# Mutating a minibinder against a Bacillales ADP-ribosyltransferase

The target is an ADP-ribosyltransferase from Bacillales.

Target sequence: MGEHLNRTLEDNNSGKVVTYTSSEGHLTRPDSIGRNAKDEIDLVHDHKHKISDKEHVIHNDSQMRAEREMLEDKSGSHIVTISSDKPDLNGIPPKPRPSGPLGEKSEIYYTDPSSGKVTHKWEGNSRLPGGGRWKKL

Starting minibinder: SLLDRLERRAEPYGEMEVFFTKSGFRGFMVRIGRRWLVVYELEGRVYAAFYPTKRRAFAAAMRATNLALRIARAQ

Backbone model:
């Protein structure tokens, strides 16, 4: 994931863990973070894996809002990567996909679960079924 | 600041968690031996206490965080 962004990302799961509580009261520990030259967090990343028997839409929920709130005072990036065990990326509508609001407010990528590589970027378009499409990278 | 100096002094001890909000409230918790130290700054004062478990330390950190959020909303 960091390779696609030309950024070094730090995993937020051991050592010195960063936890943020939003103004709405939602606690988040993002999966990984990036820092600028001033050592300020300016990239927040979270990964969502969807199983075929579940809803395949990632919504702009309180966790997503909290993660973007961490970045409001900076020119920062909220990155969401999505994977699925049974994707239909060219489907009508695409599966999985972000909701319209999430796709509009955050940078969304598809990650192939077998390779771990980012393969597509979401392009929002309210005129398309599902609110957008996956563009192959 | 005193909180920054305490955080840097605590880093070599091991497992640490930093917690904060948008309005400037912040603190950390760190494992020291068999106990957990929680340190935070609220309304210009630094508070610190030991707890016997990570769960109790985290609960204290979250109580302080929620208090800070209530203070921020009242302003």

Every structure and binding effect described here is computed, and none has been measured.

## The second helix and the loop after the first strand

The first variant is F58H, in the binder's second helix, where the phenylalanine rests against the target's L27. The modelled interface improves. Histidine only grazes L27, but elsewhere the binder's E11 settles against the target's K16 and the binder's V18 gains a backbone hydrogen bond to the target's T19. The binder's E17 loses its salt bridge to the target's R29. A smaller, more polar ring may let the binder seat itself a little differently. F58H is carried forward into the working design.

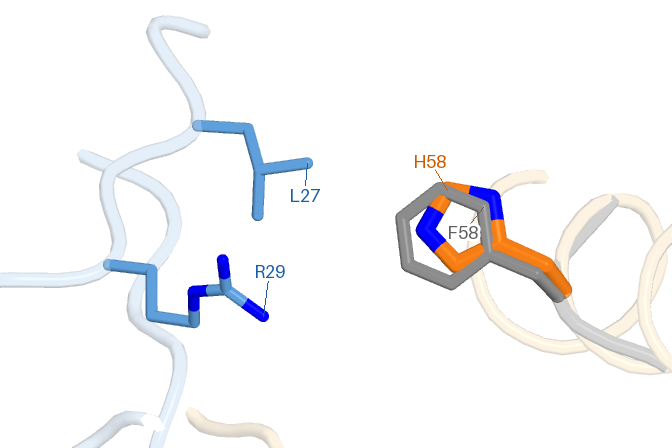
F58H near the target's L27 and R29, with the old side chain in gray, the new one in orange and target residues in blue. In every panel, a dashed line is a polar contact in that particular model; the text counts only contacts that most of the models share.

Next comes K22L, in the loop after the binder's first strand. The lysine lies against the target's E69, forms a salt bridge with E72 and makes a backbone hydrogen bond to Y20. The calculation disfavors the change. Leucine keeps the hydrogen bond and touches both glutamates, but it has no charge to offer them. Losing the salt bridge is the likely cost, and K22 stays.

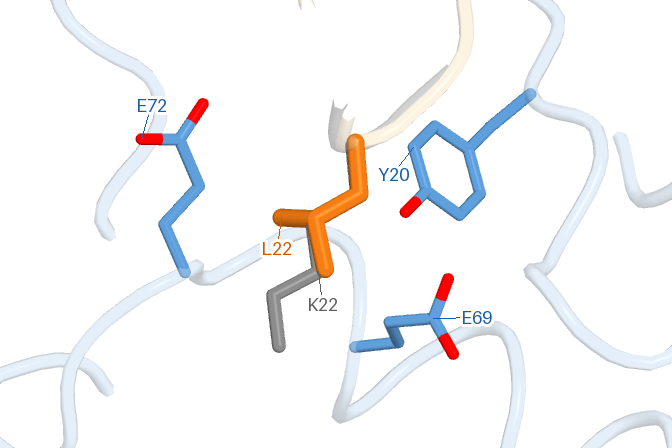
K22L with the target's Y20, E69 and E72.

## Loops at either end of the first strand

G14P puts proline in the loop leading into the strand, where the binder's glycine brushes the target's G15 and K16. Predicted binding is essentially unchanged. Proline is just as peripheral, but the contacts around the target's K16 rearrange: the binder's E7 and E11 lose their salt bridges to it, while E11 and Y13 gain backbone hydrogen bonds. These losses and gains may roughly cancel. The working design keeps its glycine.

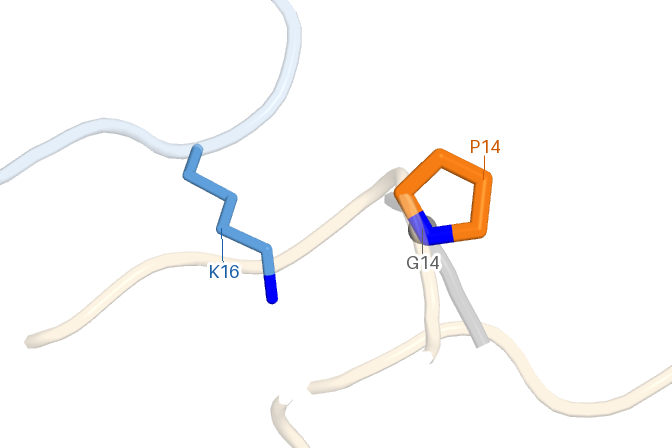
G14P beside the target's K16.

K22M offers a long, flexible, neutral side chain in place of the binder lysine that reaches the target's E69 and E72. This is predicted to weaken binding. Methionine preserves the backbone bond to the target's Y20 and the contact with E69, but not the salt bridge to E72. Together with leucine, it suggests that this acidic patch wants a positive charge, and that filling the space is not enough.

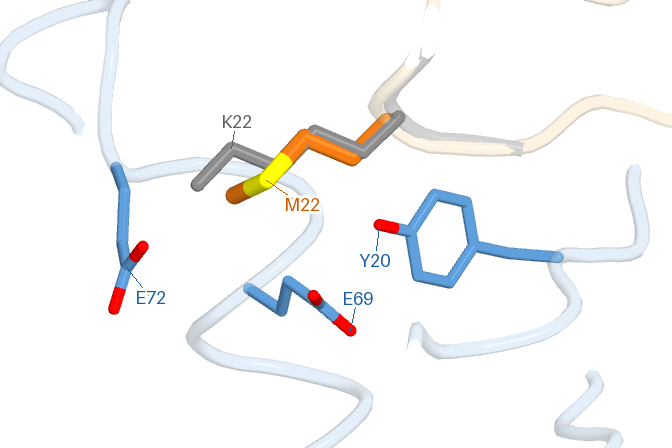
K22M alongside the target's Y20, E69 and E72.

## The two helices

In the binder's second helix, L69 sits lightly against the target's T21, S22, S23 and G25. With L69Y, the modelled interface deteriorates sharply. Yet tyrosine presses against the target's T21, S22 and S23 and hydrogen bonds to their backbone, and the binder's E7 gains packing with the target's K16. These added contacts do not explain the result. One possibility is that the large ring is hard to accommodate so close to the target's backbone. Leucine remains.

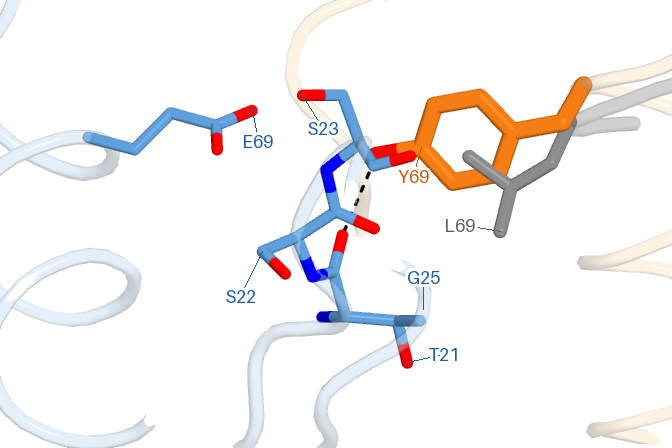
L69Y with the target's T21, S22, S23, G25 and E69.

E7W changes a glutamate in the binder's first helix that forms a salt bridge with the target's K16. The calculation strongly disfavors it. Tryptophan finds no lasting partner on the target, and the damage spreads: the binder's V18 loses its packing against K16, and its F20 loses a backbone hydrogen bond to the target's T19. Trading the charge for a bulky ring seems to unsettle the neighboring strand too, so the mutation is dropped.

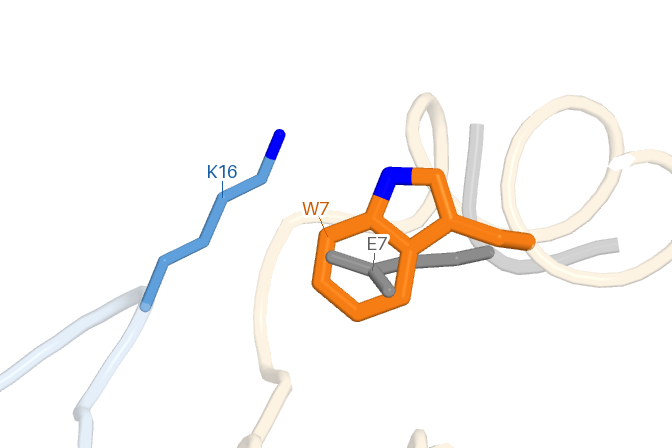
E7W and the target's K16.

## Along the first strand, with a look at the second helix

The binder's first strand pairs with a target strand, backbone to backbone. Within it, F19Q replaces a phenylalanine that only skims the target's T19. The variant is heavily disfavored by the calculation, which cannot place the binder on the target with confidence. That leaves no reliable new contacts to interpret. The ring may help support the binder's own structure, a job glutamine would do poorly, and it is retained.

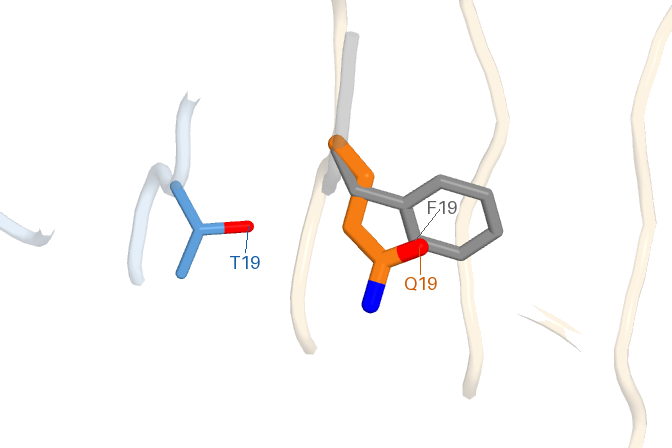
F19Q near the target's T19.

I71L swaps one hydrophobic isomer for another at a position in the binder's second helix that has no persistent contact with the target. The calculation sees little difference. Leucine also stays clear of the target, and although the backbone bond between the binder's F20 and the target's T19 drops out, this hardly registers overall. Such a conservative change away from the interface is probably easy to absorb. I71 is kept.

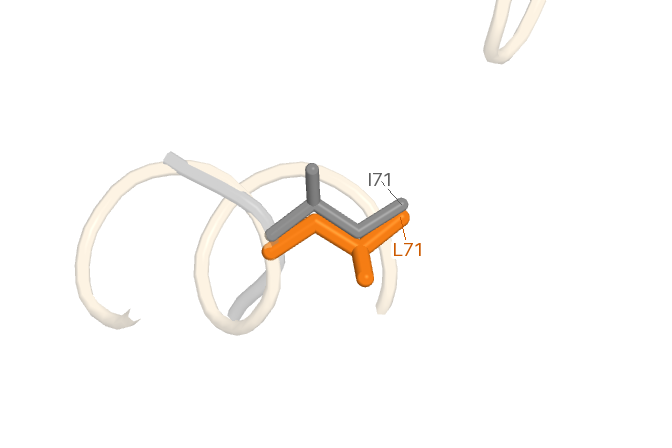
I71L, with no target residue close enough to be drawn.

Back on the strand, T21Y enlarges a binder threonine that makes only glancing contact with the target's Y20 and T21. Predicted binding weakens greatly, and the modelled arrangement of the two proteins becomes too uncertain to read contacts from. Threonine is compact and branched close to the backbone, which suits a strand. Tyrosine may simply need more room than this end of the pairing offers, and it is not adopted.

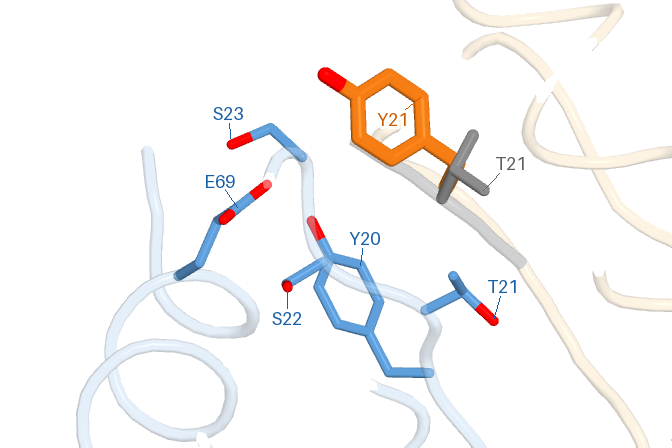
T21Y with the target's Y20, T21, S22, S23 and E69.

## Around the target's K16

The binder's V18 leans on the target's K16 while its backbone hydrogen bonds to the target's V17 and T19. V18Q makes this side chain longer and polar, and the modelled interface deteriorates markedly. Glutamine retains those contacts and even adds one with the target's V18, so missing contacts are not the explanation. More likely, a polar amide is a poor fit where valine provides a compact, nonpolar surface and a strong preference for strand geometry. Valine stays.

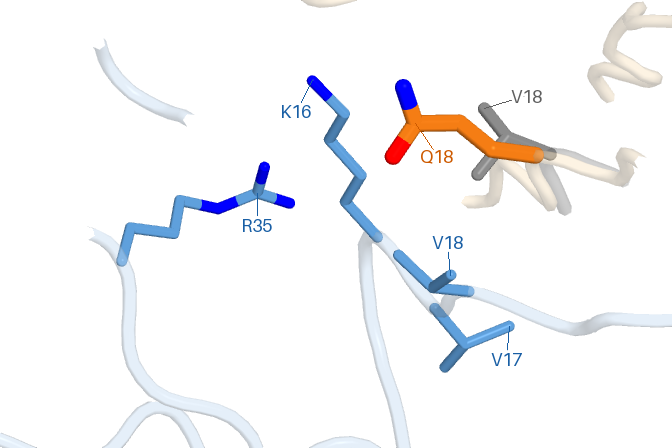
V18Q among the target's K16, V17, V18 and R35.

E11A trims a glutamate in the binder's first helix that both lies against the target's K16 and forms a salt bridge with it. The mutation is predicted to weaken binding. Alanine makes no sustained contact with the target, presumably because it has neither the reach to meet the lysine's hydrocarbon stem nor the charge to pair with its tip. The working design holds on to E11.

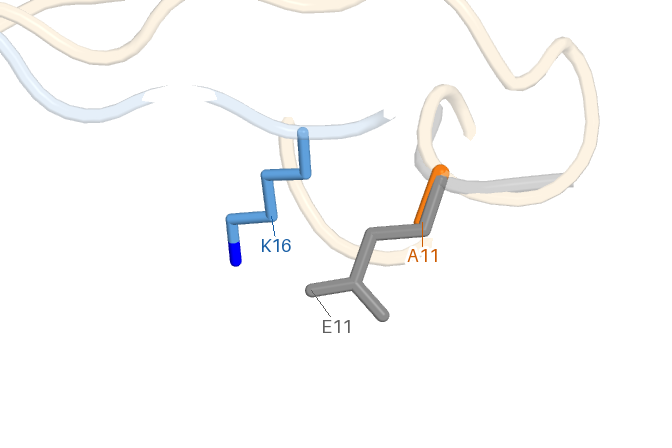
E11A next to the target's K16.

V18A shrinks the binder valine that contacts the target's K16 and pairs with its V17 and T19. It is disfavored by the calculation, though less severely than glutamine was. The main backbone pairing survives, but an additional bond to T19 disappears, and neither alanine nor the binder's E11 now nestles against K16. Both substitutions are consistent with a site that prefers a medium-sized, branched, hydrophobic residue, so V18 is left in place.

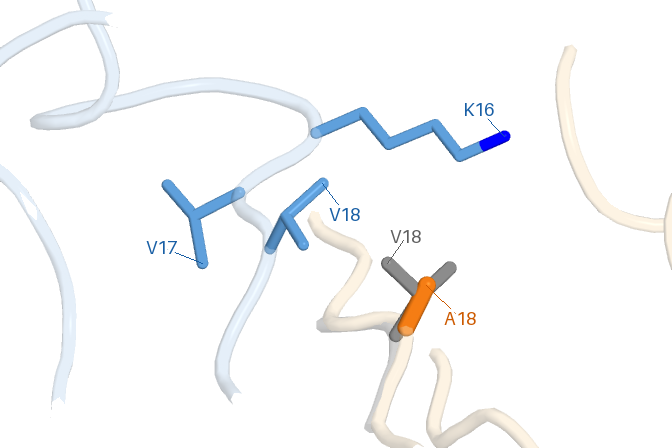
V18A with the target's K16, V17 and V18.

## Near the target's L27 and T19

A61K introduces a long, positively charged side chain into the binder's second helix, where alanine has no regular contact with the target. The calculation favors it. The lysine just reaches the target's L27, while the binder's M62 loses its packing there and the binder's V18 gives up its additional bond to the target's T19. No new salt bridge appears, and the contacts do not account for the gain. Lysine may just suit this edge of the interface better. A61K joins F58H in the working design.

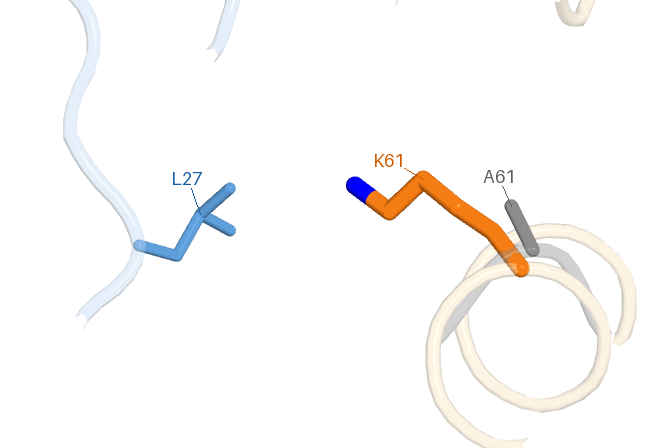
A61K beside the target's L27.

With K61 in place, F19Q is tried again, replacing the binder phenylalanine that lightly touches the target's T19. Once more, predicted binding is much weaker. This time there are contacts to inspect: glutamine lies against the target's T19 and Y20 and hydrogen bonds to its Y20 and T21. The binder's V18 and M62 recover the contacts they just lost, while its E17 loses a hydrogen bond to T19. Since glutamine fares badly in both backgrounds, the ring probably supplies something these bonds cannot, perhaps packing within the binder. F19 stays.

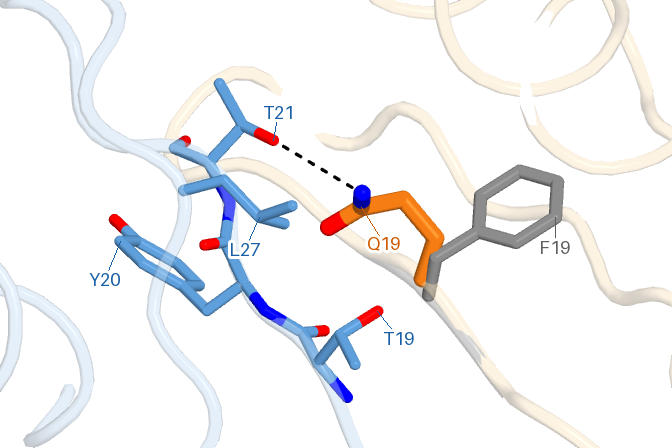
F19Q in the design carrying K61, with the target's T19, Y20, T21 and L27.

## The first helix and the start of the strand

E7D keeps the negative charge of the binder glutamate that pairs with the target's K16, but shortens the side chain by one carbon. The modelled interface deteriorates. Aspartate makes no consistent contact with the target, so the salt bridge is gone. Taken with the larger penalty for tryptophan, this suggests that the position needs both an acidic group and enough length to deliver it. Glutamate is retained.

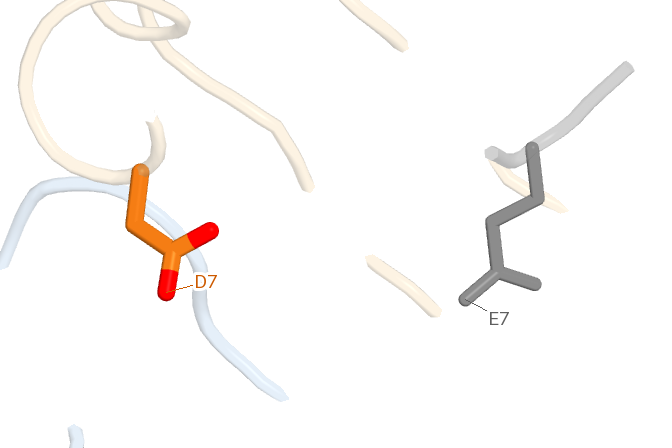
E7D, with the old binder laid onto the new pose and no target residue close enough to be drawn.

At the start of the binder's strand, M16 rests on the target's K16 and makes backbone hydrogen bonds to its G15 and V17. M16L leaves predicted binding about where it was. Leucine reproduces these contacts, though the binder's E11 no longer lies snugly against K16. The backbone bonds do not require a particular side chain, and either hydrophobic residue seems able to cover the lysine's stem. The working design keeps methionine.

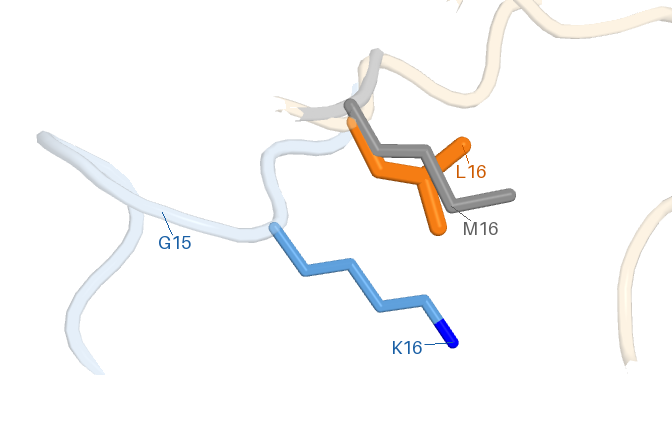
M16L with the target's G15 and K16.

## The second helix away from the target

L67R puts a charge at a position in the binder's second helix where leucine does not engage the target. The calculation is largely indifferent. Arginine does not engage it either, which probably explains why so large a chemical change has so little effect. It is not carried forward.

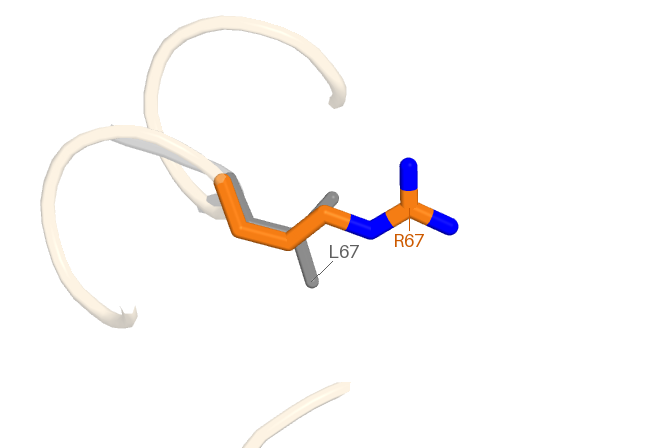
L67R, with no target residue near enough to appear.

## What this target wants from a binder

The best design overall combines F58H and A61K. The calculation favors it by a wide margin over the starting minibinder and models its interface with confidence.

Final sequence: SLLDRLERRAEPYGEMEVFFTKSGFRGFMVRIGRRWLVVYELEGRVYAAFYPTKRRAHAAKMRATNLALRIARAQ

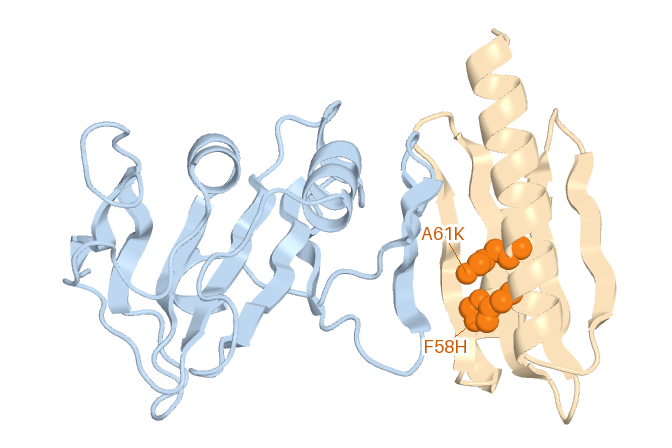
The whole final complex, with the target in pale blue, the binder in pale orange and the side chains that differ from the start as orange spheres.

The predictions favor a binder built around strand pairing. The binder's M16, V18 and F20 hydrogen bond to the backbone of the target's G15, V17, T19 and T21, with side-chain support from the binder's E17 and T65. Methionine or leucine serves at binder position 16, and valine is preferred at 18. The binder's F20, which was never varied, lays its ring against the target's V18, Y20, I41 and M70.

Complementary charges flank this strand. At one end, the predictions favor glutamates at binder positions 7 and 11, long enough to reach the target's K16. At the other, they favor lysine at position 22, facing the target's E69 and E72. Near the target's L27, they prefer histidine at binder position 58 and lysine at 61, although neither makes much direct contact.

The changes to avoid, by these predictions, are removing or shortening the flanking charged side chains, putting glutamine or alanine at binder position 18, replacing F19 with glutamine, and introducing tyrosine at 21 or 69. A residue that hardly touches the target can still matter, and a variant with additional contacts can still be predicted to bind much more weakly.